Tuning a nanobody against a Sulfuricurvum plasmid stabilization protein

A phenylalanine on a target helix, with nonpolar and charged neighbours, marked this site on a plasmid stabilization protein from an unclassified Sulfuricurvum. All structures and outcomes here were computed, and none was measured at the bench.

Target: MNFSVFWTDAAQNDLSTLVEHIYQESPQNARTIFHTIRERSESLNRFPERGRVVPELSDIGLFTYRELIIERWRLIYKIDAHRVFVTALFDSRQNMEDILFQRLIRR

Starting nanobody, numbered sequentially: QVQLVESGGGLVQAGGSLRLSCAASGFIIAVRSMGWYRQAPGKEREFVAAINAFDDTTYYADSVKGRFTISRDNAKNTVYLQMNSLKPEDTAVYYCAVLPVIPSRSPGRPLYWGQGTQVTVSS

In silico complex, binder last:
Amino acid sequence: MNFSVFWTDAAQNDLSTLVEHIYQESPQNARTIFHTIRERSESLNRFPERGRVVPELSDIGLFTYRELIIERWRLIYKIDAHRVFVTALFDSRQNMEDILFQRLIRR
Amino acid sequence: QVQLVESGGGLVQAGGSLRLSCAASGFIIAVRSMGWYRQAPGKEREFVAAINAFDDTTYYADSVKGRFTISRDNAKNTVYLQMNSLKPEDTAVYYCAVLPVIPSRSPGRPLYWGQGTQVTVSS
């Protein structure tokens, strides 16, 4: 079964910010990470349930978000029918609750 | 804060050439997909050209293929549109834009717009 994979504007911005930071130190590493993240997100077109439910969110009763771990980054997504929405991309060392609270409140 | 400033517009005779520039500040264009759009009086803004993040793959509207070239200079953080063989139909305000990087099968809606620069092609 194939899913369509989409990125929200917020997730687009997360990726651009992440890659820009890396680019300032290593343009070649930024290119490599960009392609890795794109390929891993595209792979969610098959078996997207393989990503674990985000523990920090499940701890507060939110079970709809799953993640892939890509090196030190967390790709956050949810599944709706036959569609996958990539909603966020974070460094694993960031406080996810603070970042996601900002997005949940700012609707 | 993201800023895009277009320049290089002006009045030119049909058959002539112009080179538009788009200076970016507040972000690094090398890691962004960038594009040019135009709006003629009384018409909707339309896609002209785009250049992808990192791999520099380019895309063009059919009406400008072979005549216009998009490029960028990452060191100057500047995008260019070289316009050759200009026609009166090319008369418009030209806008630089930042485009989504994922996925890019065709130009998506821009995330940010510049202020625009007027191009007038006289017959």

Initially, CDR1 lay against target V19, E20 and Y23, CDR2 reached target R31 and F34, and CDR3 covered target W7, Q12 and L15.

1. In the presence of F27Y+I28F+F54G, predicted binding fell sharply, and the variant could not be placed reliably. Binder F27 had grazed target E20, I28 had met target E20, Y23 and Q24, and F54 had nestled among target V19, A30, R31 and F34. Removing the F54 ring was a plausible cause, though not an isolated one.

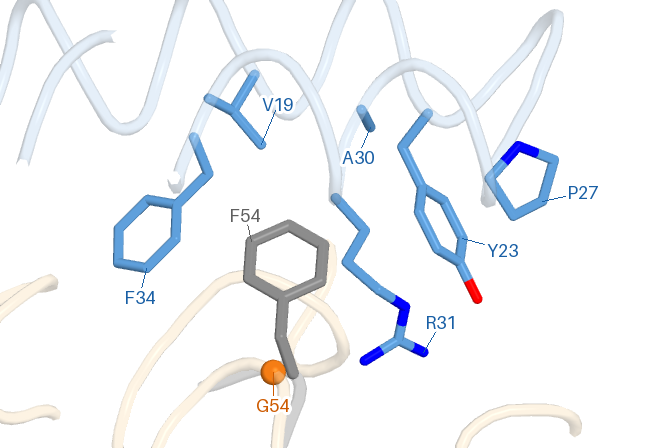
F54G overlaid on the parent's pose near target V19, R31 and F34, with the old side chain gray, the new orange and target residues blue. Only one of the repeated predictions is pictured each time, with dashes for its possible hydrogen bonds; some don't hold up in repeat predictions, and the text doesn't count them.

2. Of the parent sequence and V31I+D55N+P100N, the parent was by far the better predicted binder. Binder I31 kept the valine's partners, N55 still skimmed target R31, and N100 leaned more on target Q12. Binder I28 and R32 lost contact with target Q24 and S16, respectively, but these shifts hardly explained so large a drop.

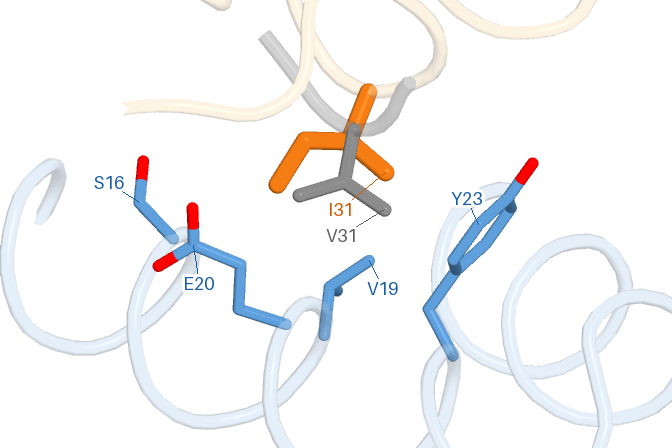
V31I beside target V19, E20 and Y23.

3. As for R32W, the nanobody ended up binding worse in the model. Like the arginine, the tryptophan rested against target S16, and it added a hydrogen bond to target E20. The contacts did not explain the loss, though a positive charge may have suited this acidic neighbourhood.

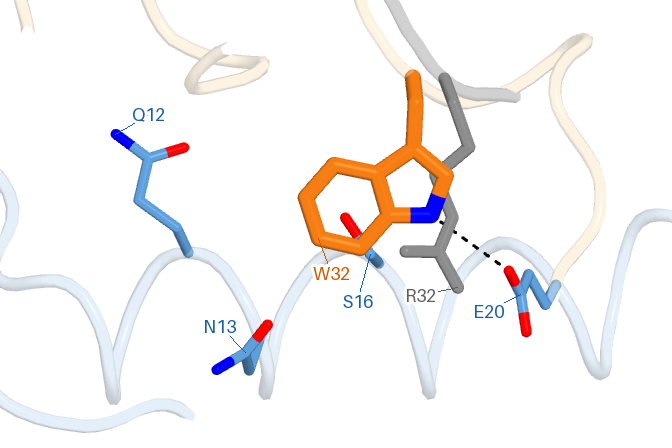
R32W beside target N13, S16 and E20.

4. Under P100L+P103N+L111K, predicted binding was about the same, so the parent stayed. Binder L100 met target D9 and Q12, N103 remained peripheral, and K111 turned a contact with target D9 into a salt bridge. Other contacts were traded, with binder I102 gaining target F6 but losing W7, so gains and losses may have cancelled.

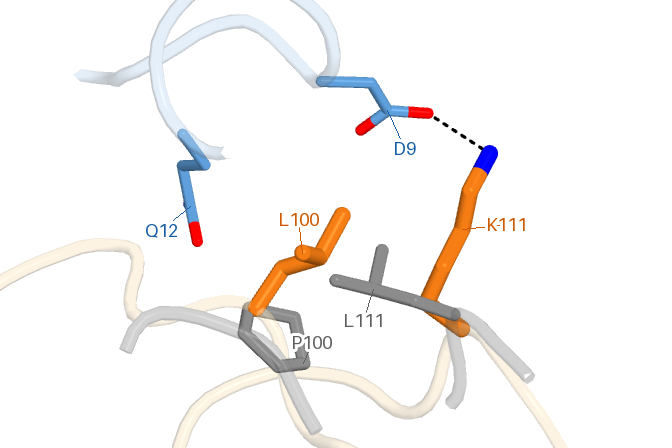
P100L+L111K beside target D9 and Q12.

5. With I102F present, predicted binding improved, and this became the parent sequence. The phenylalanine kept the isoleucine's contacts with target W7, L15 and R38 and its backbone hydrogen bond to target Q12, while also reaching target F34. The larger ring probably filled this partly aromatic hollow more completely.

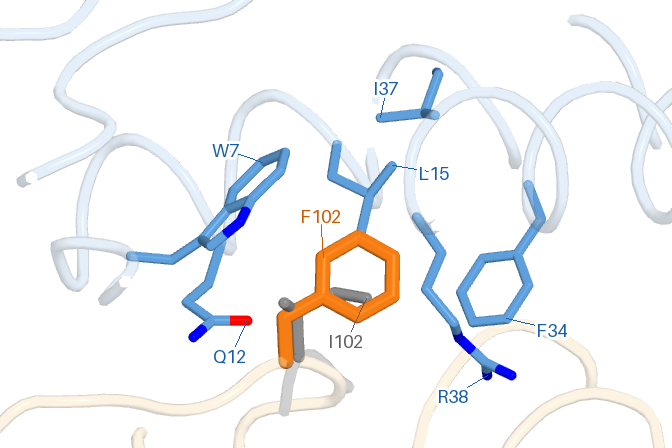
I102F among target W7, L15, F34 and R38.

6. Between the parent sequence and P107G, neither was clearly the better predicted binder, and proline stayed. Neither residue at this CDR3 position touched the target steadily, which probably explained the tolerance.

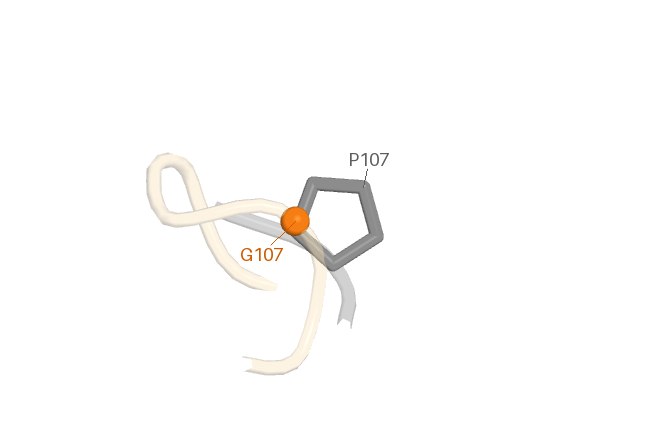
P107G, with no target residue close enough to draw.

7. As for I28N, the nanobody was predicted to bind about as well as before, and the mutation was dropped. Asparagine kept the backbone hydrogen bond to target E20 but let go of target Y23 and Q24, while binder R32 gained a hydrogen bond to target N13. Nonpolar bulk at binder position 28 seemed dispensable.

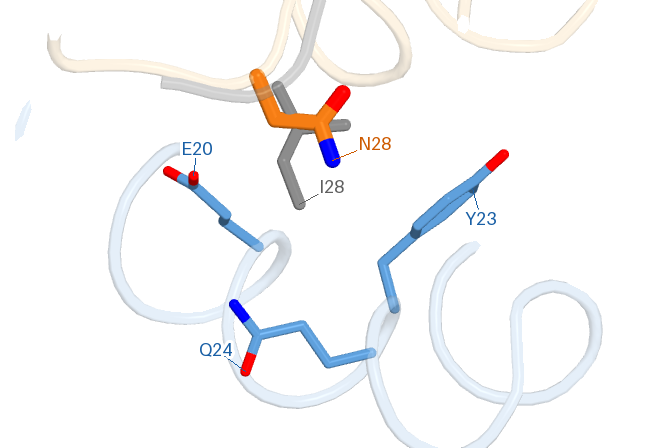
I28N beside target E20, Y23 and Q24.

8. Under I28R+V101P+P103A, modelled binding was far worse. Binder R28 kept the backbone bond to target E20. P101 touched target Q12, L15 and F34, but both it and binder F102 lost their backbone bonds to Q12, and A103 lost the proline's backbone bond to target W7. Loosened CDR3 anchoring was a likely cause, with no single mutation to blame.

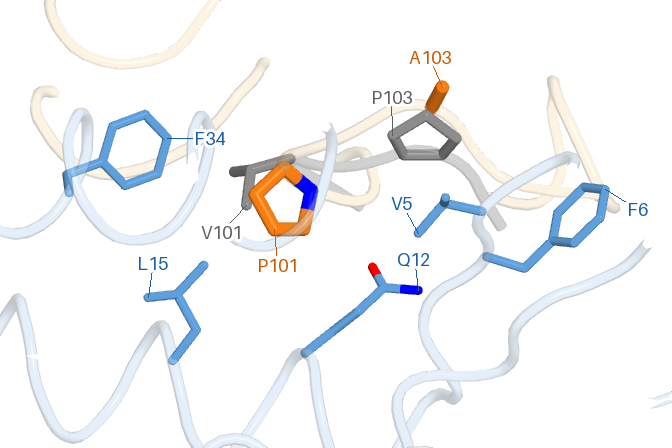
V101P+P103A near target F6, Q12, L15 and F34.

9. In the presence of D55F+F102K+P103H, predicted binding dropped steeply, and no dependable pose emerged. Binder D55 had only brushed target R31, whereas F102 had filled the hollow and P103 had bonded to the target W7 backbone. Burying a lysine there would probably be costly, although the other mutations may have contributed.

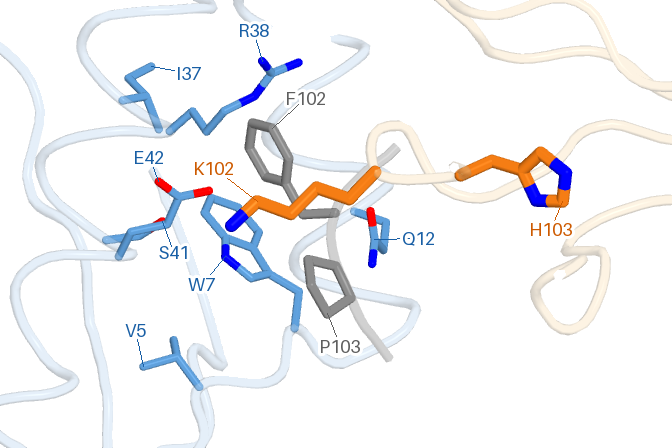
F102K+P103H overlaid on the parent's pose near target W7, Q12 and R38.

10. Of the parent sequence and D55E, neither came out ahead in predicted binding, so aspartate stayed. Where it had skimmed target R31, the longer glutamate hydrogen-bonded to target H35. Such bonds at an interface edge often gain little because water competes for them.

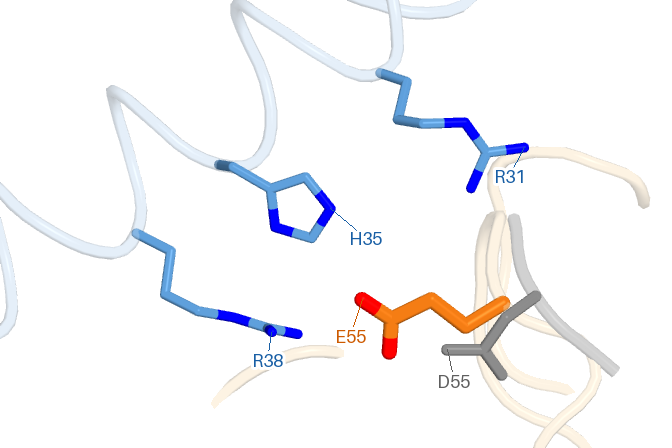
D55E beside target R31, H35 and R38.

11. As for I28S+V101P+R105V, the nanobody ended up binding better in the model, and all three entered the parent sequence. Binder R105 had touched target F85, whereas V105 also lay against target F6, W7 and T8 and bonded backbone to backbone with W7, fitting valine's liking for strands. Binder S28 traded nonpolar contacts for another hydrogen bond to target E20. P101 lost its bond to target Q12 but stayed against target F34, now joined by binder A53. The credit could not be divided.

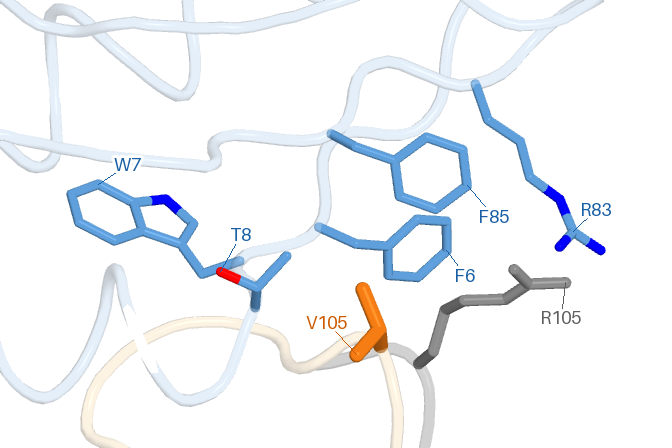
R105V beside target F6, W7, T8 and F85.

12. Under R32N+F102I+S104L, predicted binding was much worse. Binder N32 hydrogen-bonded to target S16, I102 stayed in the hollow, and L104 pressed on target F6, which the serine had only grazed. However, binder P103 and V105 lost their backbone bonds to target W7, suggesting that the loop had slipped from the strand.

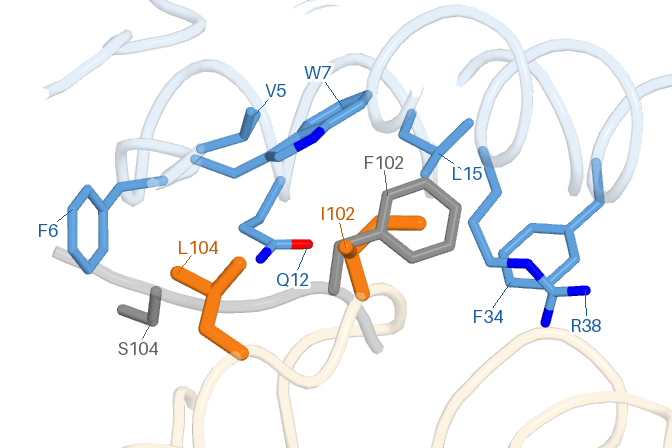
F102I+S104L near target F6, W7, L15 and F34.

13. With F102I alone, modelled binding was greatly diminished. Isoleucine reached the same target residues as phenylalanine, yet binder P103 lost its bond to target W7, S28 its extra bond to target E20, and A53 its contact with target F34. Together with round 5, this suggested that the ring helped seat the whole interface.

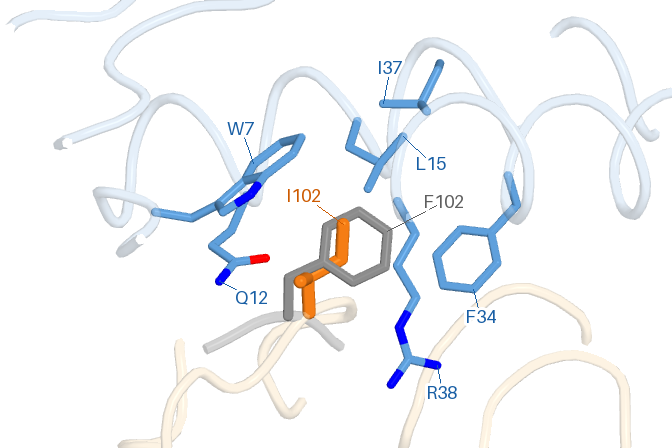
F102I among target W7, L15, F34 and R38.

14. Between the parent sequence and N52E+F102I+P103A, the prediction strongly favored the parent. Binder E52, at a previously uninvolved position, formed a salt bridge with target R38, as did binder D55 with target R31. I102 remained in the hollow, but binder A103 and V105 lost the backbone bonds to target W7. The new charge pairs apparently could not compensate, and F102I alone had already been very costly.

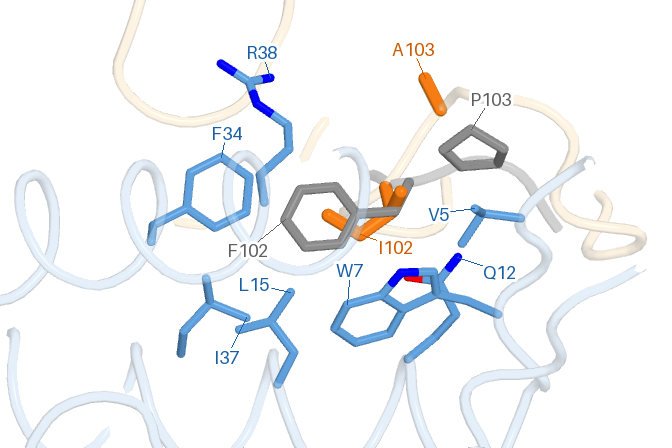
F102I+P103A near target W7, Q12, F34 and R38.

15. As for A30G, expected binding ended up about where it had been, and alanine stayed. Glycine nearly lost contact with target Y23, while binder S28 picked up target Q24 and binder Y112 met target N13. The methyl group seemed to contribute little, or was compensated for.

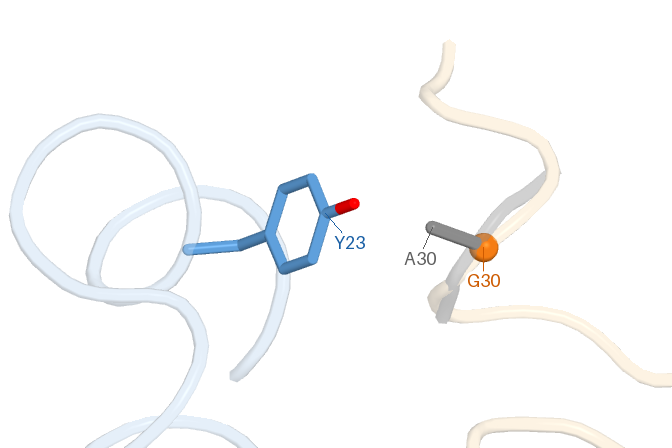
A30G beside target Y23.

16. Under P100R, computed binding was far worse. Arginine kept the contact with target Q12 and added a salt bridge to target D9. Meanwhile, binder V105 lost its backbone bond to target W7, S28 a bond to target E20, and A53 its contact with target F34. Arginine may have shifted the loop, although round 4 suggested that proline itself was not essential.

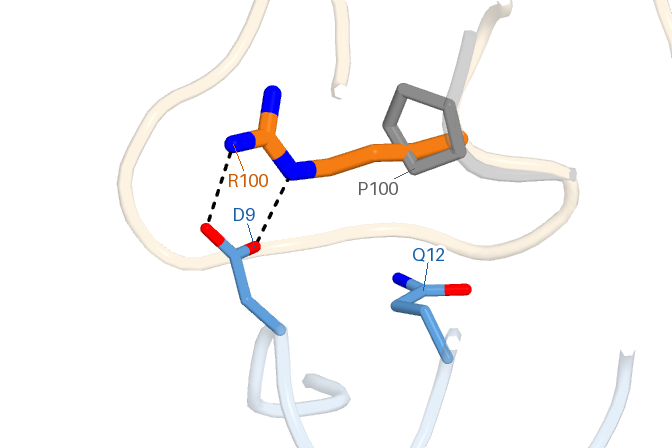
P100R beside target D9 and Q12.

17. In the presence of A53W, predicted binding fell drastically, with no trustworthy placement of the nanobody. The alanine had sat against target F34, next to binder F54, and there was probably no room for an indole ring.

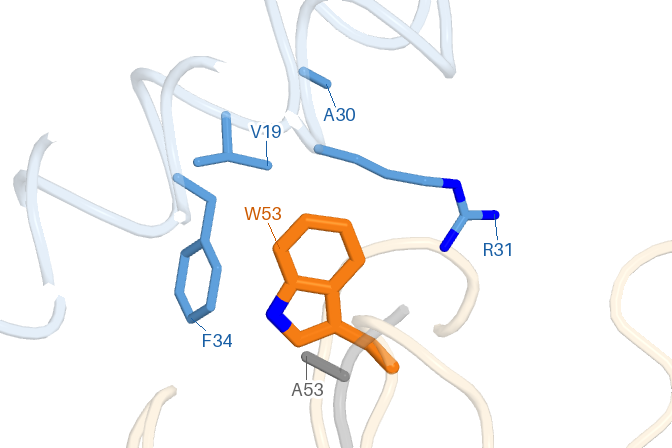
A53W overlaid on the parent's pose near target V19, A30, R31 and F34.

The best design came from round 11 and carried I28S+V101P+I102F+R105V. It was predicted to bind far better than the starting nanobody, with a confidently modelled interface.

Final sequence: QVQLVESGGGLVQAGGSLRLSCAASGFSIAVRSMGWYRQAPGKEREFVAAINAFDDTTYYADSVKGRFTISRDNAKNTVYLQMNSLKPEDTAVYYCAVLPPFPSVSPGRPLYWGQGTQVTVSS

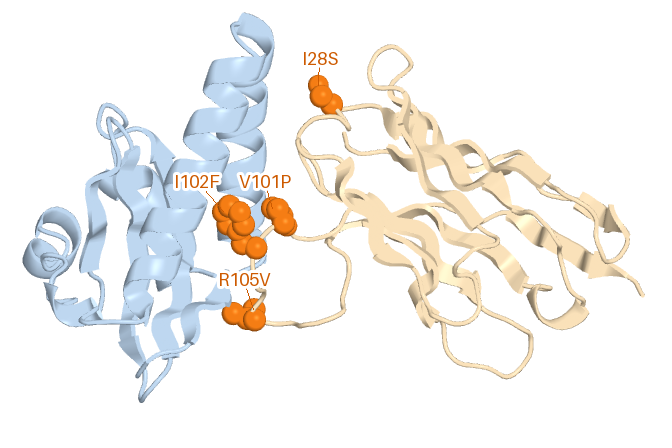
The final complex, with the target pale blue, the binder pale orange and side chains that differ from the start as orange spheres.

The clearest preference in the predictions was for phenylalanine at binder position 102, among target W7, L15, F34 and R38. They also favored designs in which binder P103 and V105 bonded to the target W7 backbone, though neither position was changed alone. Around target F34, the favored arrangement was a small residue at binder position 53 and, less certainly, an aromatic one at 54. Binder position 28 could be small and polar while holding target E20, and arginine beat tryptophan at 32. The predictions argued against isoleucine or probably lysine at binder position 102, bulk at 53, arginine at 100, and gaining salt bridges at the expense of backbone pairing with the target strand.